# Mutating a nanobody against a KEOPS complex subunit

The target, a KEOPS complex subunit from Ignisphaera aggregans: MIVRITVQISMSSREICDSVLESLEPDNVEVPKGIIIEMSCHQSIFIVDVKSEDTSVLTARNTIDDVLVHANLALKTLSSIDMR

The starting nanobody: DVQLVESGGGLVQPGGSLRLSCAASGRTSTLFDMGWFRQAPGKAREFVVAINRNGNTKDAVSLEGRFTISRDNAKNTVYLQINSLRPEDTAVYYCASRSVISTQVEFDEDEVDYWGQGTLVTVSS

The predicted pose of the binder on its target:
């Protein structure tokens, strides 16, 4: 079964999106066999793509949730710096 | 913006070796993956080899390990070492980069954000 999930998150600026992207490390994400994770910025939109072959829909969804947790932590860190 | 400039192409004998260079300039902080593609006369452009920011590499299986990529982040330059050259390696070699963080080092042509102009490698017998 082939599963593709795309999540798009609007950021306040391209610079914020790039900073979030640069703070993420692909090695920090546990990736089940058969899953490819791609993250990028299109203008101010942060995009996460999860592509899966031969895995369950639940596994793909859990992988997206993990990536979003990491992205949210990066956003909170950047917002905390700005609020000082 | 980003510019990629290849160099080092030329005429080489079968069995020889050649090293190509690709210098990146401009906004290079978002060049996460870099790699090489090639296009032989009359054929579609194909993936050769790639390297990510951490130094992990992936080459096309059909090339039998004859193509090695390396990266000098201080110079924003990637290198392609081509060994045991064969006439079928004759092609225009393109430097490529994408601004995507991926758990897969190999990337498709449609994922490329920046292309170089290409450098011709001719293997004559």
């Amino acid at each position: 079964m082939i599963v593709r999930i795309t999540v798009q998150i609007s950021m306040s600026s391209r610079e914020i999106c790039d900073s979030v992207l640069e703070s993420l490390e692909p090695d920090n994400v546990e990736v089940p066999k058969g899953i490819i994770i791609e993250m990028s910025c299109h203008q101010s939109i942060f995009i996460v793509d999860v592509k899966s072959e031969d895995t369950s829909v639940l596994t793909a969804r859990n992988t997206i949730d993990d990536v979003l947790v990491h992205a949210n932590l990066a956003l909170k860190t950047l917002s905390s710096i700005d609020m000082r | 913006d980003v510019q990629l400039v290849e160099s080092g192409g030329g005429l080489v004998q079968p069995g020889g070796s050649l090293r190509l260079s690709c210098a990146a300039s401009g906004r290079t902080s978002t060049l996460f993956d870099m790699g090489w593609f090639r296009q032989a006369p009359g054929k579609a452009r194909e993936f050769v080899v790639a390297i990510n920011r951490n130094g992990n590499t992936k080459d096309a299986v059909s090339l039998e390990g004859r193509f090695t990529i390396s990266r000098d982040n201080a110079k924003n330059t990637v290198y392609l070492q081509i060994n045991s050259l064969r006439p079928e390696d004759t092609a225009v070699y393109y430097c490529a980069s994408r601004s995507v963080i991926s758990t897969q080092v190999e990337f498709d042509e449609d994922e490329v954000d920046y292309w170089g102009q290409g450098t011709l490698v001719t293997v004559s017998s």

The site spans a helical stretch of the target carrying Leu21 and Glu22, the segment from Leu24 to Asp27, and a strand from Ile36 to Ser40. It mixes hydrophobic and acidic side chains. The nanobody's CDR3 loop lies along the strand, with CDR1 and CDR2 beside the helical part.

All structures and binding effects here come from calculation, not experiment. Each variant is made from the running best and compared with it. Residues are numbered sequentially along each chain, not by an antibody scheme.

## Serine 102 to alanine, threonine 103 to lysine

In the binder's CDR3, Ser102 only grazes the target. Thr103 rests against target Ile37 and hydrogen-bonds to its backbone through both main chain and side chain.

The variant comes out behind in the prediction, with no reliable bound structure. Losing the threonine hydroxyl may loosen the strand pairing, but the two mutations cannot be separated.

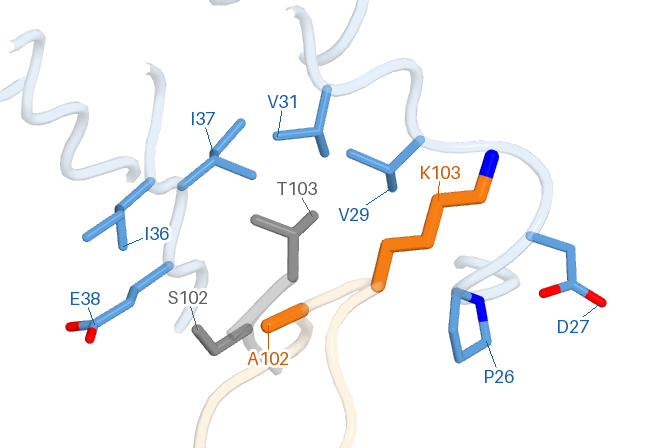
Serine 102 to alanine and threonine 103 to lysine near target Ile36, Ile37 and Glu38, with old side chains gray, new ones orange and target residues blue. In every panel, a dashed line is a polar contact in that particular model; the text counts only contacts that most of the models share.

## Arginine 98 to proline

Binder Arg98, early in CDR3, makes only glancing contact with target Glu38.

Proline falls behind in the prediction, and the model cannot place the binder with confidence. It removes a positive charge near an acid and restricts the backbone, and either could matter.

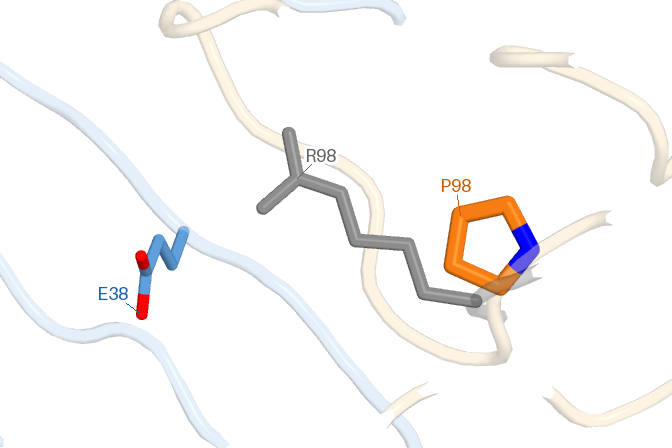
Arginine 98 to proline beside target Glu38.

## Isoleucine 101 to tryptophan

Ile101 of CDR3 sits against target Leu21, Leu24, Pro26 and Met39, and its backbone hydrogen-bonds with that of Met39.

Tryptophan comes out ahead in the prediction and becomes the running best. It keeps the backbone bond and now lies against target Glu25, Ile37 and Met39. Its broad ring may cover enough surface to offset a lost hydrogen bond between binder Asn54 and target Asp27.

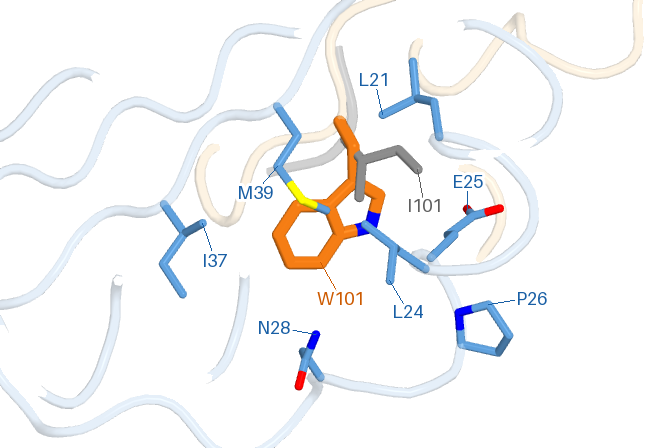
Isoleucine 101 to tryptophan among target Leu21, Glu25, Ile37 and Met39.

## Tryptophan 101 to leucine, glutamine 104 to arginine, glutamate 106 to proline

All three lie in CDR3. Trp101 covers target Glu25, Ile37 and Met39, Gln104 leans on target Ile36, and Glu106 has no lasting contact.

The prediction puts this variant about level, so the running best stands. Leu101 takes up the original isoleucine's contacts, and binder Asn54 bonds to target Glu25 and Asp27. Arg104 adds a salt bridge to target Glu38 but also nears the like-charged target Lys51. Pro106 stays off the target. Gains and costs may cancel.

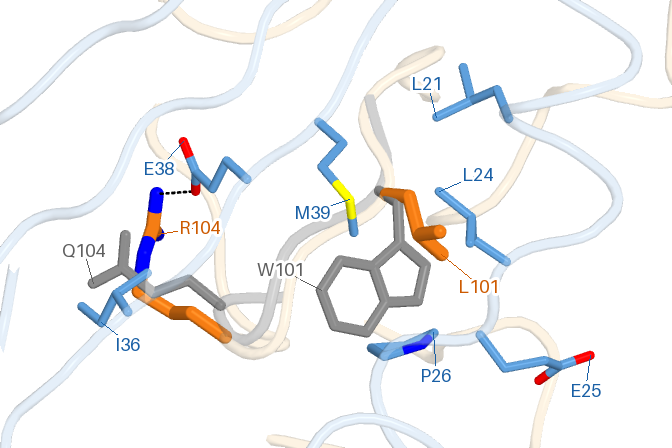
Tryptophan 101 to leucine and glutamine 104 to arginine, with target Leu21, Ile36, Glu38 and Met39.

## Tryptophan 101 to leucine, glutamine 104 to arginine, glutamate 106 to aspartate

The same binder residues change: Trp101 and Gln104 on the target strand, and Glu106 away from it.

This combination comes out ahead in the prediction, and all three mutations carry forward. Leu101 fills the hydrophobic patch, and Arg104 bridges to target Glu38 without the close approach to Lys51. Binder Arg53 gains hydrogen bonds to the backbone of target Glu22 and Leu24, and binder Asn54 regains target Asp27.

Only position 106 differs from the previous variant. Aspartate makes no lasting contact either, so its advantage over proline is presumably indirect, perhaps through loop shape.

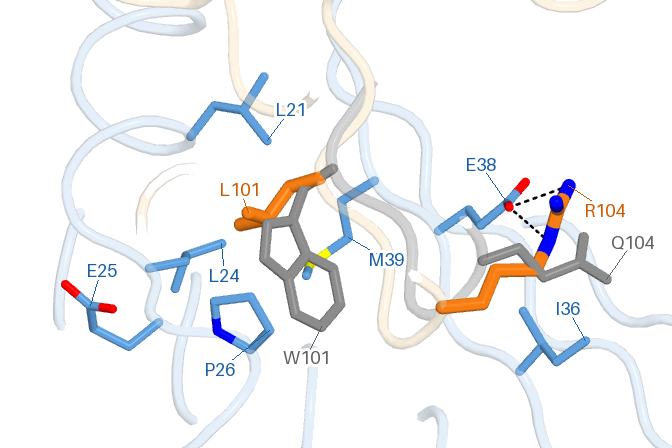
Tryptophan 101 to leucine and glutamine 104 to arginine, with target Leu24, Pro26, Ile36 and Glu38.

## Phenylalanine 32 to leucine, asparagine 54 to isoleucine, asparagine 56 to glycine

Phe32 in CDR1 lies against target Leu21 and Glu22. In CDR2, Asn54 hydrogen-bonds to target Asp27, which Asn56 just brushes.

The variant lands far behind in the prediction. Leu32 retains only target Leu21, Ile54 meets target Pro26 but cannot form the side-chain hydrogen bond, and Gly56 has no lasting contact. Binder Thr30, Arg53 and Leu101 also lose contacts, while Thr103 gains target Val31. The binder seems to shift, though no single mutation can be blamed.

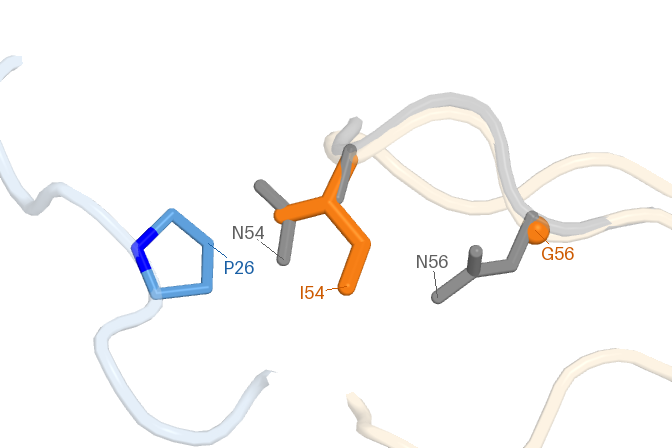
Asparagine 54 to isoleucine and asparagine 56 to glycine near target Pro26, with the old binder superimposed on the new pose.

## Leucine 101 to isoleucine, serine 102 to arginine, valine 105 to proline

Binder Leu101 occupies the hydrophobic patch, Ser102 now nestles against target Glu38 and hydrogen-bonds to it, and Val105 stays off the target.

In the prediction this variant comes out far behind, without a dependable pose. Isoleucine fitted in the starting design, so suspicion falls more on the bulky arginine or the rigid proline.

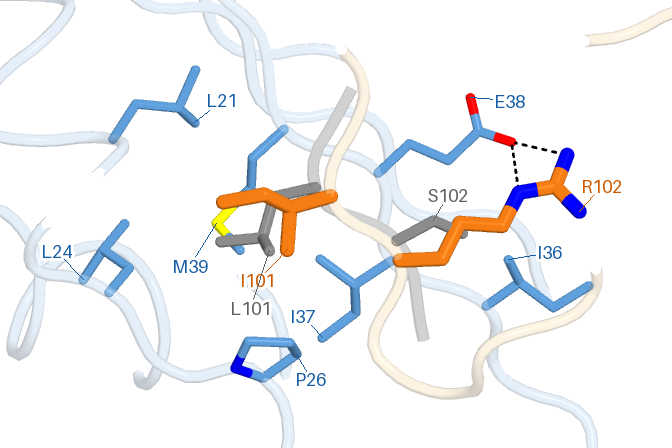
Leucine 101 to isoleucine and serine 102 to arginine near target Leu21, Glu38 and Met39.

## Threonine 30 to serine, asparagine 54 to threonine, serine 102 to alanine

Thr30 of CDR1 touches target Asp18 and Glu22. Binder Asn54 and Ser102 hydrogen-bond to target Asp27 and Glu38, respectively.

These modest mutations leave the variant far behind in the prediction. Ser30 loses its contacts, Thr54 only skims the target, and Ala102 still touches Glu38 but has no hydroxyl to offer it. Binder Arg53 also loses its bond to target Leu24. Small losses in every CDR probably add up.

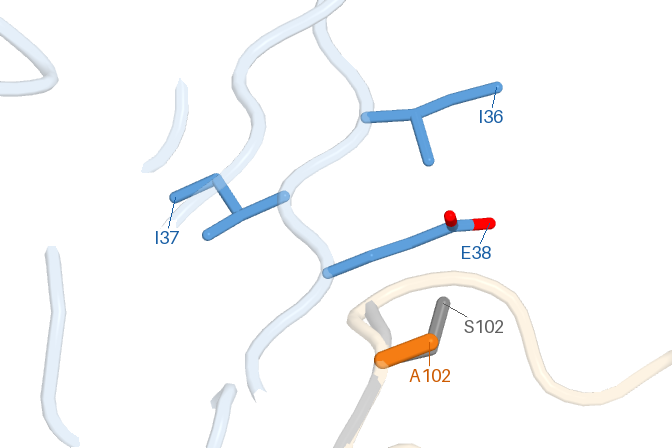
Serine 102 to alanine beside target Ile36, Ile37 and Glu38.

## Aspartate 33 to threonine

Binder Asp33, in CDR1, makes no persistent contact with the target.

Threonine comes out ahead in the prediction and joins the running best. It makes no persistent contact either, so the contacts do not explain the gain. Removing a negative charge from a binder facing an acidic site may help.

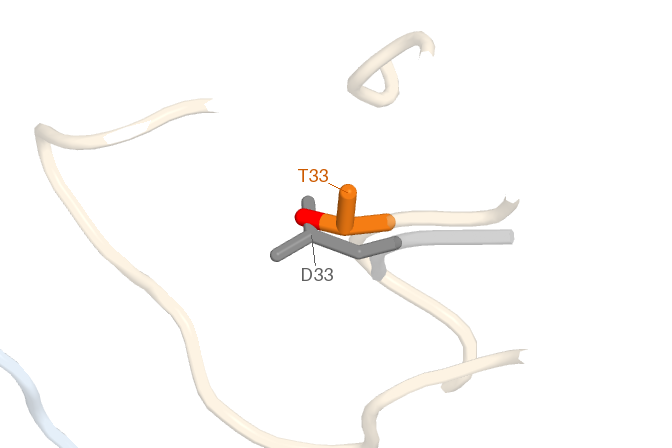
Aspartate 33 to threonine, with no target residue close enough to draw.

## Valine 100 to threonine

Val100 in CDR3 lies against target Glu38 and Ser40.

The prediction is essentially unchanged, and valine stays. Threonine has a similar branched shape and keeps the same partners, suggesting that shape matters more here than polarity.

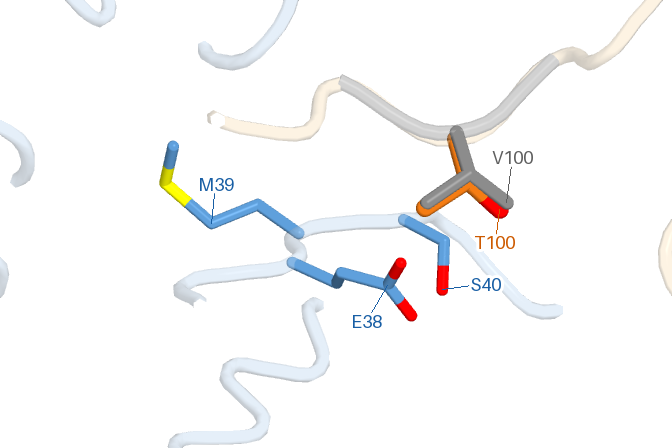
Valine 100 to threonine beside target Glu38, Met39 and Ser40.

## Serine 102 to arginine

Binder Ser102 sits close against target Glu38, hydrogen-bonded to it.

Arginine alone comes out far behind in the prediction, and no trustworthy pose emerges. Although its charge complements glutamate, there is probably too little room for it. This mutation could by itself account for the earlier result with Ile101 and Pro105.

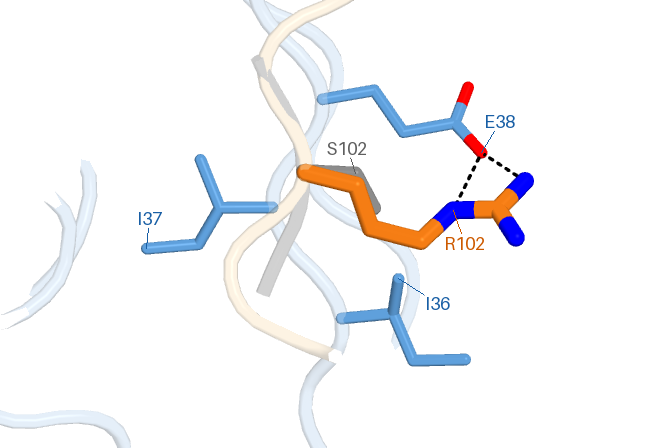
Serine 102 to arginine next to target Ile36, Ile37 and Glu38.

## Arginine 104 to asparagine

Binder Arg104 leans on target Ile36 and forms a salt bridge with target Glu38.

Asparagine slips behind in the prediction. Short and neutral, it keeps the Ile36 contact but loses the bridge. This isolated change suggests that arginine's reach and charge contribute.

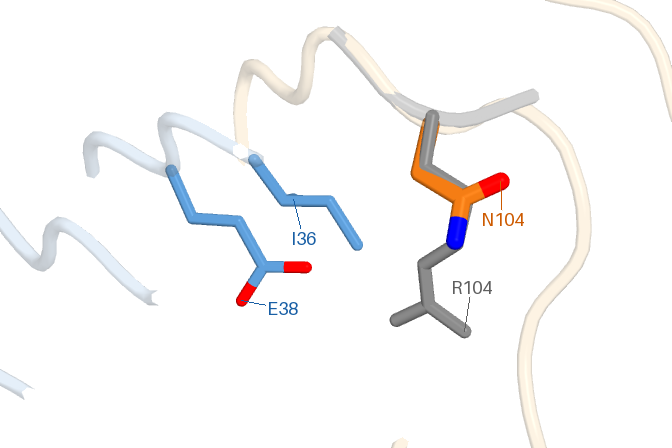
Arginine 104 to asparagine with target Ile36 and Glu38.

## Arginine 27 to histidine

The binder's Arg27, in CDR1, forms a salt bridge with target Asp18 but also presses against the like-charged target Arg14.

The two designs come out about even in the prediction, and arginine remains. Histidine has no lasting contact, so attraction and repulsion disappear together and may roughly cancel.

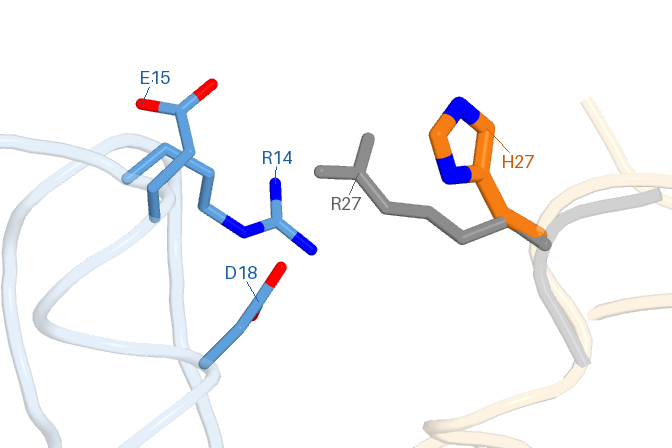
Arginine 27 to histidine near target Arg14, Glu15 and Asp18.

## Asparagine 54 to arginine, valine 100 to threonine

Binder Asn54 hydrogen-bonds to target Asp27, while Val100 touches target Glu38 and Ser40.

This pair finishes level in the prediction and is not kept. Thr100 preserves valine's contacts, while Arg54 only brushes target Glu25, Pro26 and Asp27, forming no salt bridge. The Asn54 bond thus appears replaceable, perhaps because a nearby positive charge compensates.

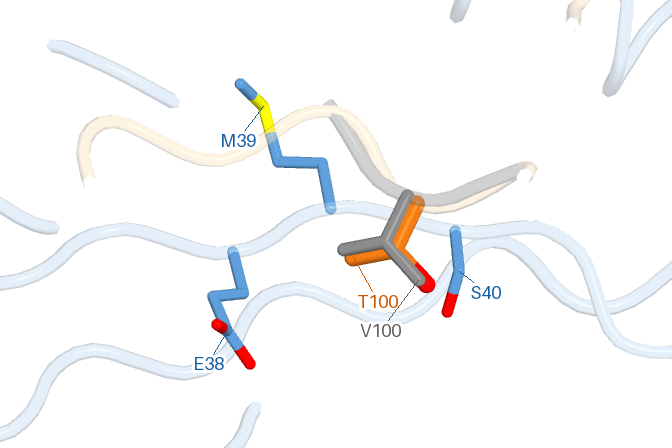
Valine 100 to threonine against target Glu38 and Ser40.

## Asparagine 52 to arginine, valine 100 to threonine

Asn52 of CDR2 has no regular partner on the target, and binder Val100 lies against target Glu38 and Ser40.

The variant comes out ahead in the prediction, and both mutations enter the running best. Arg52 forms salt bridges with target Glu25 and Asp27, Thr100 keeps valine's contacts, and binder Thr103 gains target Pro26. Since Thr100 alone made little difference, arginine is the likely source of the gain. It seems better aimed at these acids from position 52 than from 54.

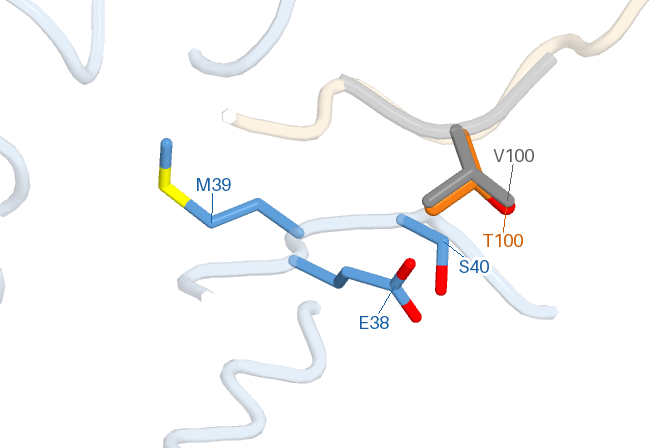
Valine 100 to threonine alongside target Glu38, Met39 and Ser40.

## Arginine 52 to asparagine, arginine 104 to glutamine

Binder Arg52 bridges to target Glu25 and Asp27, and Arg104 to target Glu38.

Restoring the starting residues puts the variant behind in the prediction. Asn52 no longer engages the target, Gln104 keeps only target Ile36, and binder Thr103 loses target Pro26. The missing salt bridges are the likely cause.

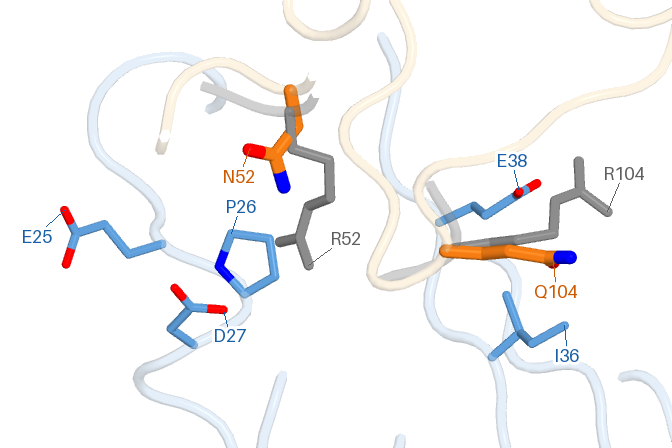
Arginine 52 to asparagine and arginine 104 to glutamine, with target Glu25, Asp27, Ile36 and Glu38.

## Arginine 52 to serine, serine 99 to glutamate

Binder Arg52 pairs with target Glu25 and Asp27, while Ser99 in CDR3 lightly touches target Leu21 and Met39.

The prediction places this variant behind. Ser52 loses the acids, and Glu99 forms a salt bridge with target Arg14. The new bridge may not repay the loss, or the added negative charge may carry its own cost.

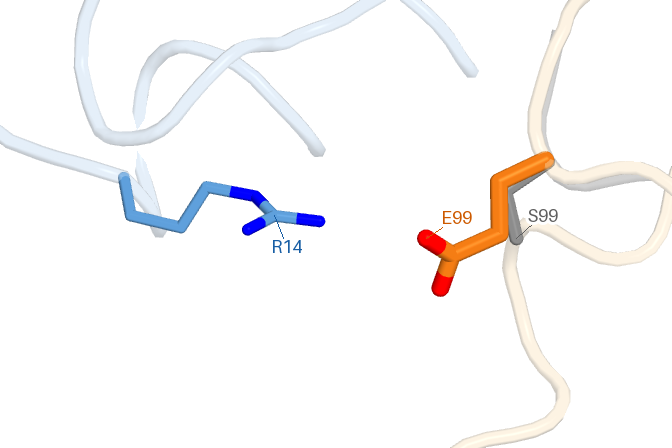
Serine 99 to glutamate with target Arg14.

## Glutamate 111 to arginine

Glu111 in CDR3 lies near target Glu38, an apparently unfavorable pairing of like charges.

Reversing the charge comes out behind in the prediction. Arg111 does bridge to Glu38, and binder Arg27, Arg53 and Leu101 gain contacts. However, binder Ser29 and Thr30 lose contacts with target Glu22, and Arg52 loses its bridge to target Glu25. The local gain seems to come at the expense of the wider fit.

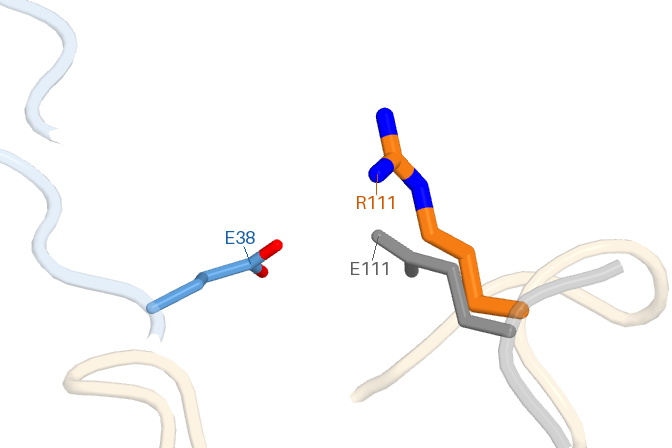
Glutamate 111 to arginine beside target Glu38.

## The final design

The overall best sequence: DVQLVESGGGLVQPGGSLRLSCAASGRTSTLFTMGWFRQAPGKAREFVVAIRRNGNTKDAVSLEGRFTISRDNAKNTVYLQINSLRPEDTAVYYCASRSTLSTRVDFDEDEVDYWGQGTLVTVSS

It differs from the start at binder Thr33, Arg52, Thr100, Leu101, Arg104 and Asp106. It comes out far ahead of the start in the prediction, with a confidently modelled interface.

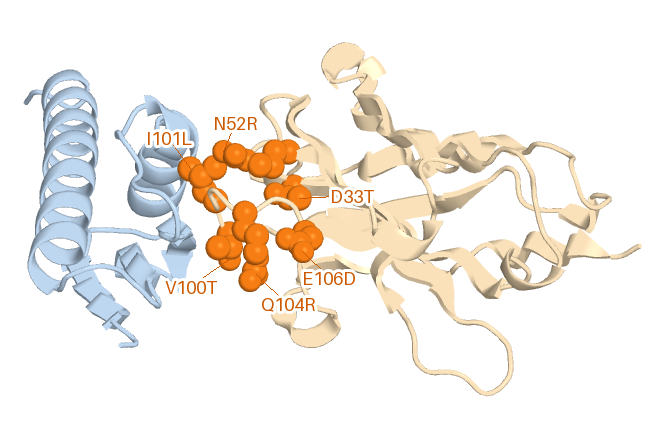
The final complex, with the target pale blue, the binder pale orange and the side chains that differ from the start as orange spheres.

## What this target wants

The predictions favor a CDR3 that pairs with the target strand, through the backbones of binder residues 101 and 103. Position 101 suits a hydrophobic side chain, here leucine against target Leu21, Leu24, Pro26 and Met39. Position 102 favors a small serine bonded to target Glu38. Threonine at 103 adds a side-chain bond to the strand, and either valine or threonine serves at 100.

Around this core, they favor well-placed positive charge: binder Arg52 toward target Glu25 and Asp27, and Arg98 and Arg104 toward target Glu38. Binder Ser29, Thr30 and Phe32 cover the helical stretch, supported by hydrogen bonds from Arg53 and Asn54. Away from direct contact, threonine is preferred to aspartate at binder position 33.

They disfavor proline at 98, arginine at 102 or 111, neutral replacements for the arginines at 52 and 104, and trimming several CDR contacts at once. Even on this acidic site, an added salt bridge is expected to help only where the rest of the interface can accommodate it.